A nanobody against a Micromonospora flavin reductase

The surface our nanobody covers is mostly helical, with small and aromatic side chains in the middle, charged residues at the edges and a proline-rich loop alongside. It belongs to a flavin reductase from Micromonospora, of which our sequence may be just one domain. All the structures and binding effects here are computed, and none has been measured.

The target sequence is MKPPEHLPSPPGWTCTGCGREWPCAVKQSQLLVEFGGARAALAVYLGSCLLAAARDLPGLQLERARNRFLGWLPRRPF

The starting nanobody is QVQLVETGGGLVQAGGSLRLSCAASGNIFGIGPMGWYRQAPGKQRELVAAIASDGLTKYADSVQGRFTISRDNAKNAVYLQMNSLTPEDTAVYFCNARVLLRDDYYRERRYWGQGTQVTVSS

The two are predicted to dock like this:
Amino acid sequence: MKPPEHLPSPPGWTCTGCGREWPCAVKQSQLLVEFGGARAALAVYLGSCLLAAARDLPGLQLERARNRFLGWLPRRPF
Amino acid sequence: QVQLVETGGGLVQAGGSLRLSCAASGNIFGIGPMGWYRQAPGKQRELVAAIASDGLTKYADSVQGRFTISRDNAKNAVYLQMNSLTPEDTAVYFCNARVLLRDDYYRERRYWGQGTQVTVSS
Repeated sequence: MKPPEHLPSPPGWTCTGCGREWPCAVKQSQLLVEFGGARAALAVYLGSCLLAAARDLPGLQLERARNRFLGWLPRRPF
Repeated sequence: QVQLVETGGGLVQAGGSLRLSCAASGNIFGIGPMGWYRQAPGKQRELVAAIASDGLTKYADSVQGRFTISRDNAKNAVYLQMNSLTPEDTAVYFCNARVLLRDDYYRERRYWGQGTQVTVSS
């Protein structure tokens, strides 16, 4: 059996692996590991995801969406 | 499939400039951020610069003010203008793209180039 992937499911942007809002906590941890401290690159990627989500979810409030996609990023020296 | 090809590397004296180019061979629907990373001998690969599809840029502190990333969406290309080069900039430079592609569901794709050597002599 393959482990579940944690991807956004259109149109609602729930996680395919756990059903929570994407990016879910598991995906957030995976992204931090994959980017290896490259916070700027991760922020750019999540911004692209936010734009895609805004196209799928026309009622999405910008400030809440910014917090959902970007607000969890840890502060670090870069 | 998409391949990233870097060009523009080479040998340059300190204080000099180089312009790196990275072209995607193929169509990248849902193009996400592209960027440049570098890896010096004995060091971990590090981010140099990233650019979103809408033009938002981010830079590593060590290159801020000296390097400029740009992109040409019509050509599926990204560029890195490197000015005021120092021997500490010597590394293999890699182009990268990470995209979220939409079909029946979203898929993540990551692409890396083979790298181009930049050598800055004192």

Numbering runs sequentially along each chain and follows no antibody scheme.

At the start, the binder's Pro33 in CDR1, Leu47 in the framework and Lys58 in CDR2 lie against the target helix carrying Ala40, Ala41, Val44 and Tyr45. CDR3 supplies the other main contacts. Its Leu100 and Tyr106 meet the target's loop around Pro8 and Trp13, and it forms salt bridges from Arg98 and Arg110 to the target's Glu34, from Arg102 to Asp56, and from Glu108 to Lys27. Every replacement is made in the nanobody, on the best design so far.

Trial 1 makes D54Q/Y106F, and the result is expected to be a much weaker binder. Asp54, in CDR2, only grazes the target's Leu51. Tyr106 rests against the target's Pro8, Pro10 and Trp13 and hydrogen-bonds to Asp56. Phenylalanine keeps the ring but cannot make that bond, while glutamine removes a negative charge. The variant has no reliable pose, so we cannot inspect new contacts, and either replacement could be responsible.

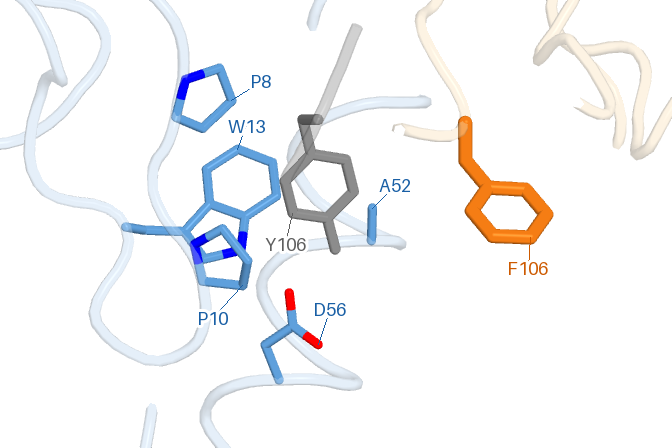
Y106F in the earlier pose near the target's Pro8, Pro10, Trp13 and Asp56, with the old side chain gray, the new one orange and target residues blue. These views use one predicted model apiece and draw its polar contacts as dashes; some don't hold up in repeat predictions, and the text doesn't count them.

Trial 2 tries Y106V alone, which is also expected to be a much weaker binder. No dependable pose emerges. Valine lacks both the hydroxyl that reaches the target's Asp56 and the flat ring that suits its prolines and tryptophan, so the site probably needs one or both.

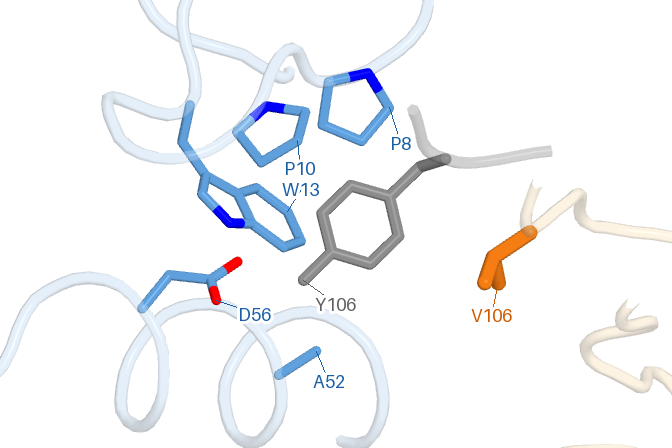
Y106V in the earlier pose, beside the target's Pro8, Pro10, Trp13 and Asp56.

With D54T, in trial 3, we expect a far weaker binder. Threonine is neutral and branches close to the backbone, and the complex can no longer be placed with confidence. Aspartate's glancing contact with the target's Leu51 does not explain so large an effect.

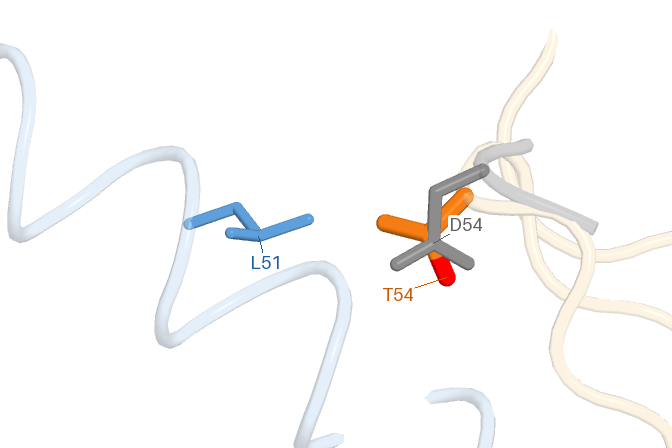
D54T in the earlier pose, near the target's Leu51.

Trial 4 combines G30S/D54S/L101S, and is expected to be a much weaker binder. Neither Gly30 in CDR1 nor Leu101 in CDR3 has a lasting target contact, and the variant's pose is uncertain. Position 54 loses its charge again, a possible cause, although the other two serines could disturb their own loops.

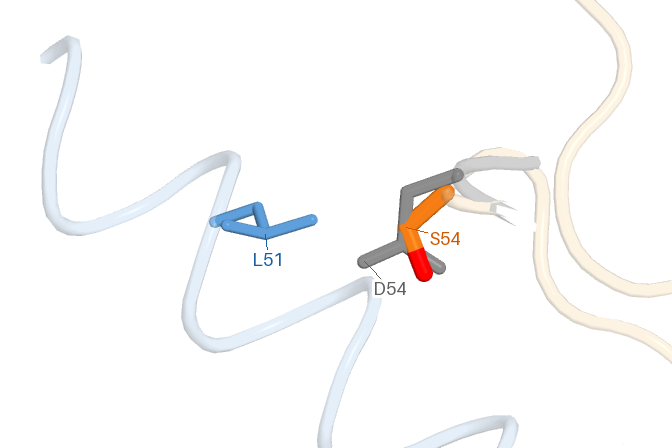
D54S in the earlier pose, next to the target's Leu51.

In trial 5, G32L/P33V gives what is expected to be a far weaker binder. In CDR1, Gly32 brushes the target's Ser48, and Pro33 sits on Val44 and Tyr45. Replacing a glycine and a proline changes the shapes the backbone can adopt, and leucine adds bulk beside the helix. Either might explain why no convincing pose appears.

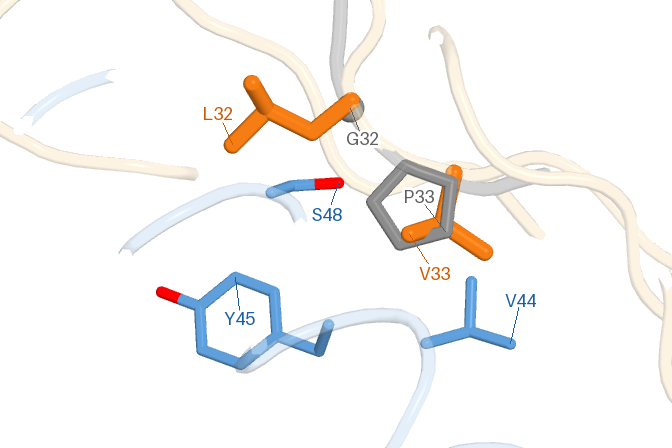
G32L/P33V in the earlier pose, facing the target's Val44, Tyr45 and Ser48.

Trial 6 is G32Q/E108R, and again the expectation is a much weaker binder. Besides its salt bridge to the target's Lys27, Glu108 touches Leu7 and hydrogen-bonds to Tyr45. Arginine would put a positive charge opposite that lysine, and glutamine may crowd Ser48. The variant finds no settled pose, and we cannot separate the two effects.

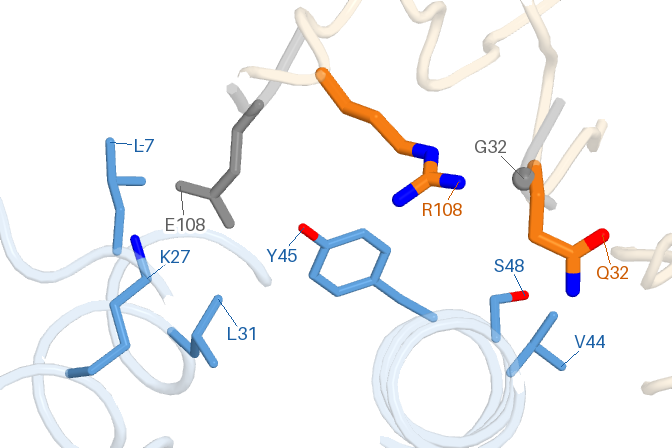
G32Q/E108R in the earlier pose, with the target's Leu7, Lys27, Tyr45 and Ser48.

Trial 7 makes D54E, which is expected to be a much stronger binder and becomes the best design so far. Like aspartate, glutamate only grazes the target's Leu51. The differences lie elsewhere: the binder's Pro33 adds a contact with Ser48 and its Ala50 adds one with Ala41, while Glu108 leaves Leu7. Since every neutral residue tried at 54 came in a poorer design, keeping the charge on a longer side chain may help the nanobody settle on the helix. No salt bridge from Glu54 appears, however, so that remains an inference.

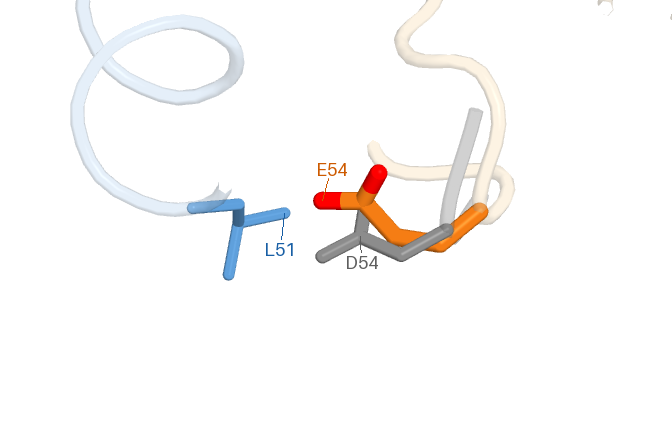
D54E beside the target's Leu51.

Trial 8 puts G32L on this new background, and we expect a much weaker binder. Gly32 now has no steady target contact, yet leucine alone leaves the complex without a trustworthy pose. The loop may need glycine's backbone freedom, or there may be no room for a large side chain.

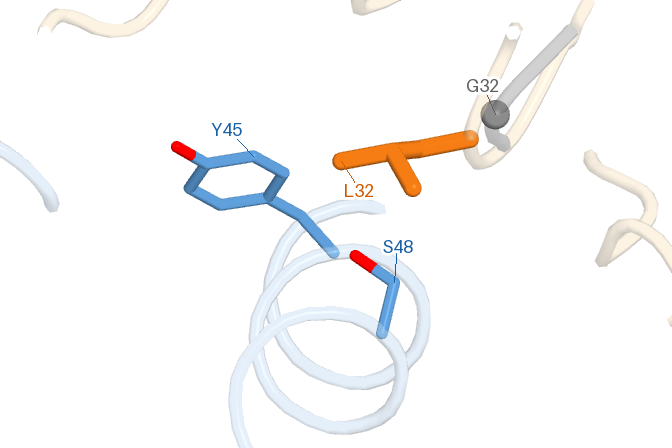
G32L in the earlier pose, near the target's Tyr45 and Ser48.

G30S/G32I/L101S, in trial 9, is likewise expected to be a far weaker binder. None of the three original residues holds a steady target contact, and the new pose is unresolved. Isoleucine at 32 fits the suspicion about bulk there, but the two serines are not tested separately.

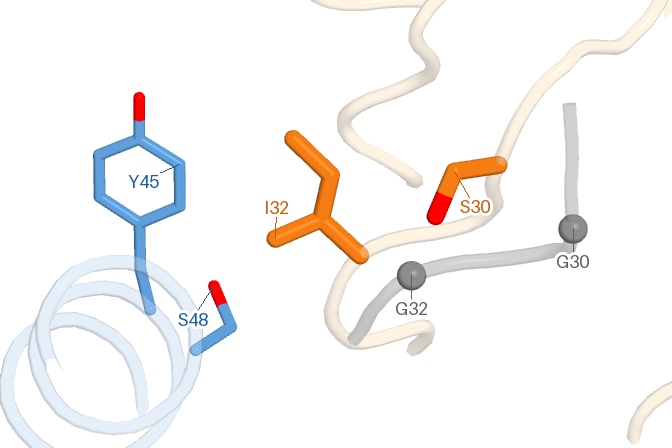
G30S/G32I in the earlier pose, with the target's Tyr45 and Ser48.

For trial 10, S53E, the prediction is a much weaker binder. Ser53 in CDR2 makes no lasting contact with the target, and the variant has no credible pose, so contacts offer no explanation. A second negative charge right beside the binder's Glu54 may be unfavorable in this setting.

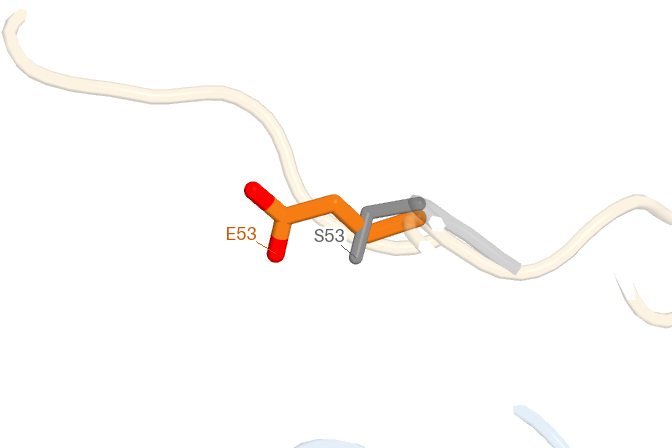
S53E in the earlier pose, with no target residue close enough to be drawn.

Trial 11 pairs G30R/R110N, and is expected to be a much weaker binder. Asparagine cannot maintain Arg110's salt bridge to the target's Glu34, while arginine at 30 brings size and charge to a glycine site with no steady contact. With the pose uncertain, both remain suspects.

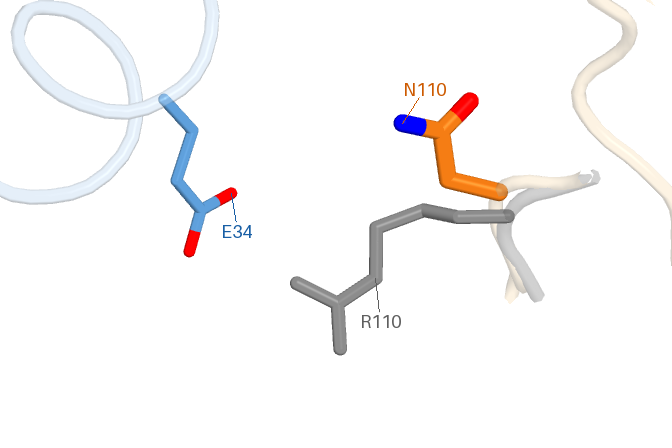
R110N in the earlier pose, opposite the target's Glu34.

Trial 12 brings A52T/R107H/E108R, and a far weaker binder is expected. The binder's Ala52 and Arg107 only skim the target's Val44 and Leu7, respectively, whereas Glu108 engages both Lys27 and Tyr45. Reversing its charge is the most obvious liability, though it again has company, and no reliable pose is available to check.

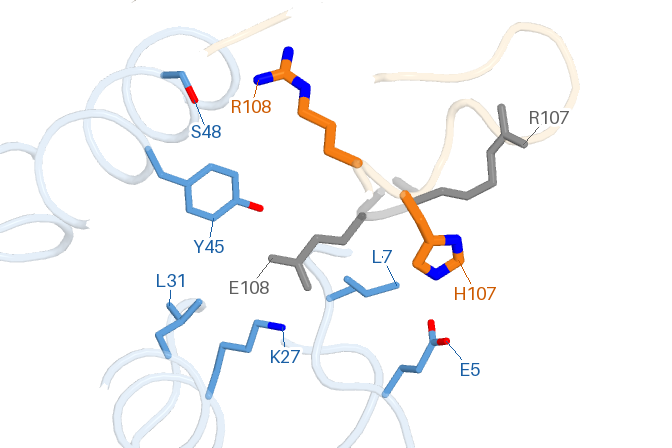
R107H/E108R in the earlier pose, near the target's Leu7, Lys27 and Tyr45.

In trial 13, G30R/S53E is expected to be a much weaker binder. Neither original residue has a steady hold on the target, and the variant cannot be positioned confidently. S53E already fares this way alone, so we learn only that arginine at 30 does not rescue it.

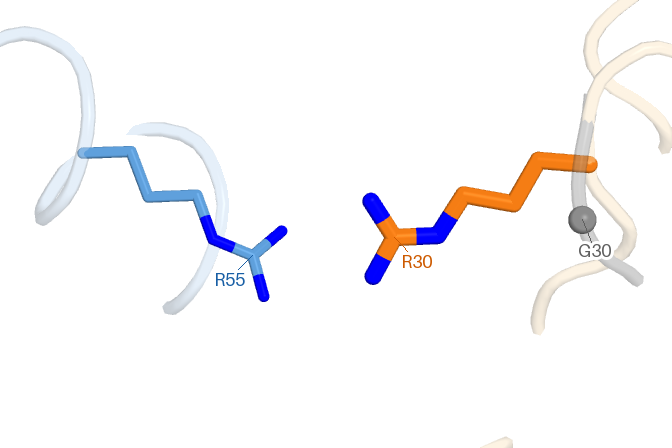
G30R in the earlier pose, near the target's Arg55.

Trial 14 isolates R110N, and we expect a weaker binder. The salt bridge to the target's Glu34 dwindles to a faint touch, as one would anticipate from a shorter, neutral side chain. The binder's Tyr106 gains a backbone-to-backbone hydrogen bond with Pro8, but the Pro33 contact with Ser48 and the Ala50 contact with Ala41, both acquired in trial 7, disappear. The cost may therefore include a shift in how the nanobody sits.

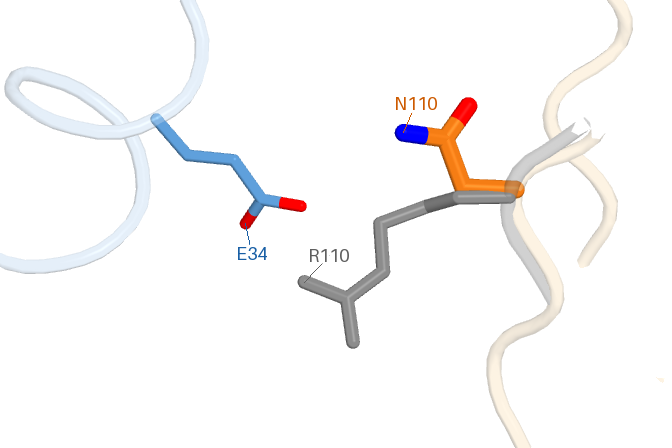
R110N facing the target's Glu34.

Trial 15 changes three consecutive CDR3 residues, R98Q/V99I/L100D, and is expected to be a much weaker binder. Arg98, although close to the target's like-charged Lys27, pairs with Glu34 and lies against Phe35 and Tyr45. Val99 just brushes Tyr45, and Leu100 nestles among Pro8, Trp13 and Cys49. Glutamine gives up the salt bridge and aspartate brings charge into a hydrophobic patch, either of which could account for the lack of a firm pose.

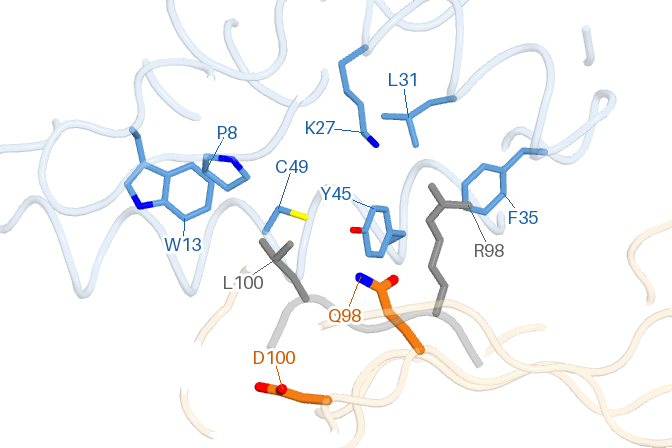
R98Q/L100D in the earlier pose, among the target's Pro8, Trp13, Phe35, Tyr45 and Cys49.

With I31V/R98H, trial 16 also yields what should be a far weaker binder. Ile31, in CDR1, has no steady target contact. Histidine at 98 is shorter than arginine and mostly neutral, so it is poorly suited to pairing with the target's Glu34. That is a plausible cause, but the pose is undetermined and neither replacement is isolated.

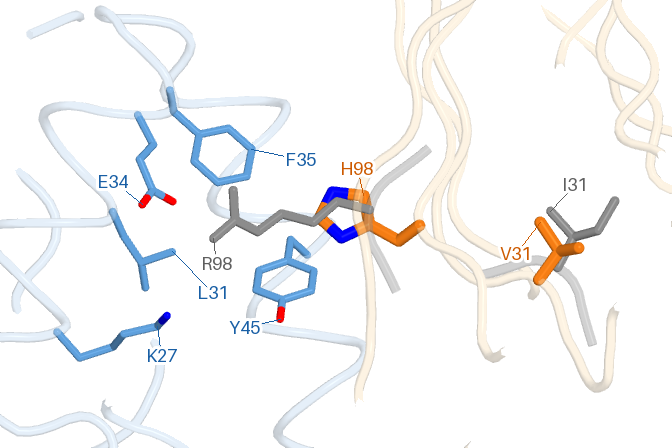
I31V/R98H in the earlier pose, with the target's Lys27, Glu34, Phe35 and Tyr45.

Trial 17 combines P33A/S53E/R110N, which is expected to be a stronger binder, and all three are carried forward. Ala33 keeps proline's contacts with the target's Val44 and Tyr45 but lets go of Ser48. Glu53 and Asn110 have no steady target contact. Meanwhile, the binder's Ile31 now lies against Trp13, Cys49 and Ala52, while its Leu100 loses Cys49 and its Leu47 loses Ala38.

S53E and R110N are each unfavorable alone, so this result depends on context. Perhaps removing the proline ring lets CDR1 rearrange and bring Ile31 onto the hydrophobic patch. But P33A is never tested alone, and the credit belongs to the combination.

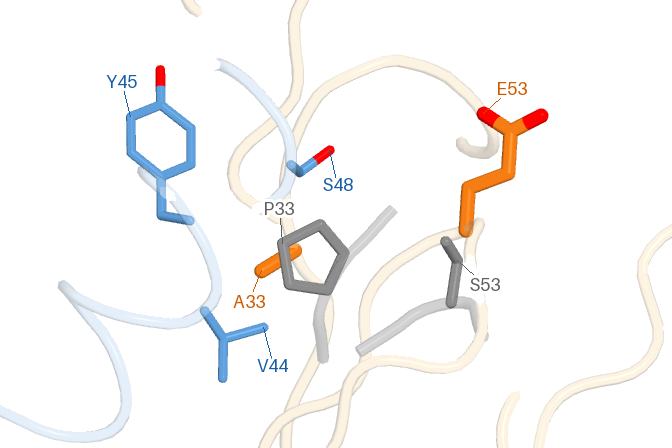
P33A/S53E, with the target's Val44, Tyr45 and Ser48.

From there, trial 18 makes A33M/A50F, and a much weaker binder is expected. Methionine retains the target's Val44 and Tyr45 and also reaches Phe35 and Ala41. Phenylalanine at 50, in CDR2, loses alanine's contact with Val44 and merely grazes Ala41. The binder's Ile31 also parts from Trp13, and its Leu47 from Ala40. The added bulk may prop the nanobody away from the helix, even as one side chain touches more.

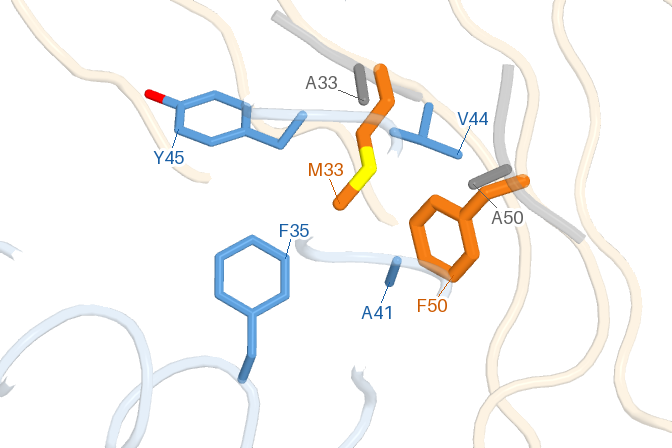
A33M/A50F against the target's Phe35, Ala41, Val44 and Tyr45.

Trial 19 makes I31V/T57Y, and this design is expected to be a stronger binder, so both replacements stay. Val31 keeps the target's Cys49 and Ala52 and trades Trp13 for Ser48. Tyr57, in CDR2, only skims Val44, as threonine did. The smaller valine may fit the helix more snugly, though we cannot divide the credit. Its success here also points toward R98H as the trouble in trial 16, bearing in mind the different background.

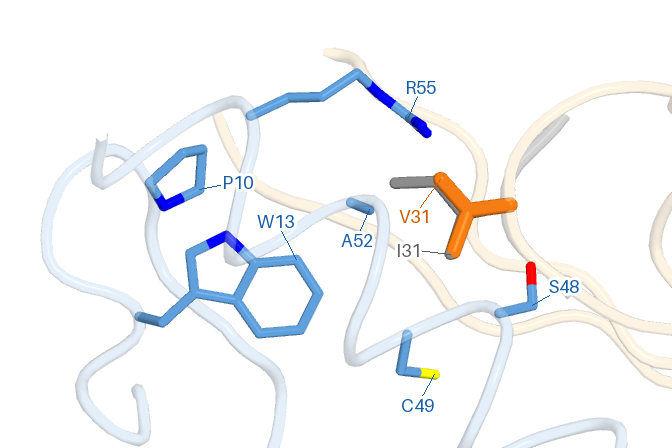
I31V near the target's Trp13, Ser48, Cys49 and Ala52.

That design is the best overall. It carries I31V/P33A/S53E/D54E/T57Y/R110N, has a confidently modelled interface, and is expected to be a much stronger binder than the start.

Its sequence is QVQLVETGGGLVQAGGSLRLSCAASGNIFGVGAMGWYRQAPGKQRELVAAIAEEGLYKYADSVQGRFTISRDNAKNAVYLQMNSLTPEDTAVYFCNARVLLRDDYYRERNYWGQGTQVTVSS

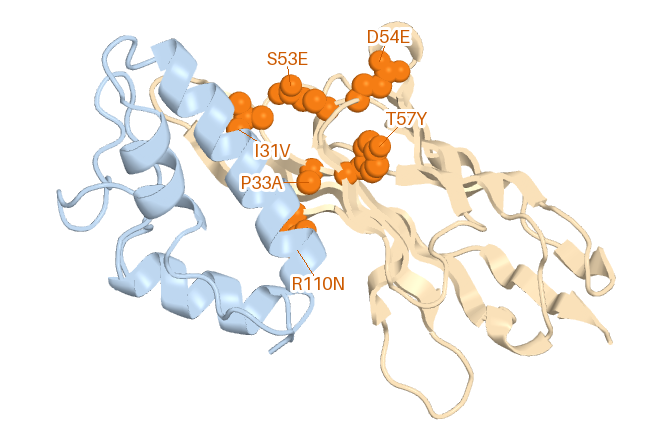
The final complex, with the target pale blue, the binder pale orange and the side chains that differ from the start as orange spheres.

So what does this target want? Along its helix from Ala40 to Ala52, the predictions favor a close fit by compact binder residues: Val31, Ala33, Ala50, and Gly32, whose backbone ends up hydrogen-bonded to the target's Ser48. The binder's Leu47, Leu56 and Lys58 complete that cover. At binder position 54 they favor glutamate, for reasons its contacts leave open.

In CDR3, the favored design keeps Tyr106 against the target's Pro8, Pro10 and Trp13, with a hydrogen bond to Asp56, and hydrophobic Leu100 against Pro8. It also keeps complementary charges, with Arg98 facing the target's Glu34, Arg102 facing Asp56 and Glu108 facing Lys27. Most of these are supported by their contacts or by combined replacements, rather than by individual tests.

The predictions argue against bulk at binder position 32, enlarging 33 and 50 together, neutral residues at 54, and giving up Tyr106 or the charges at 98 and 108. They support Glu53 and Asn110 only together and alongside Ala33, so neither is a replacement to borrow on its own.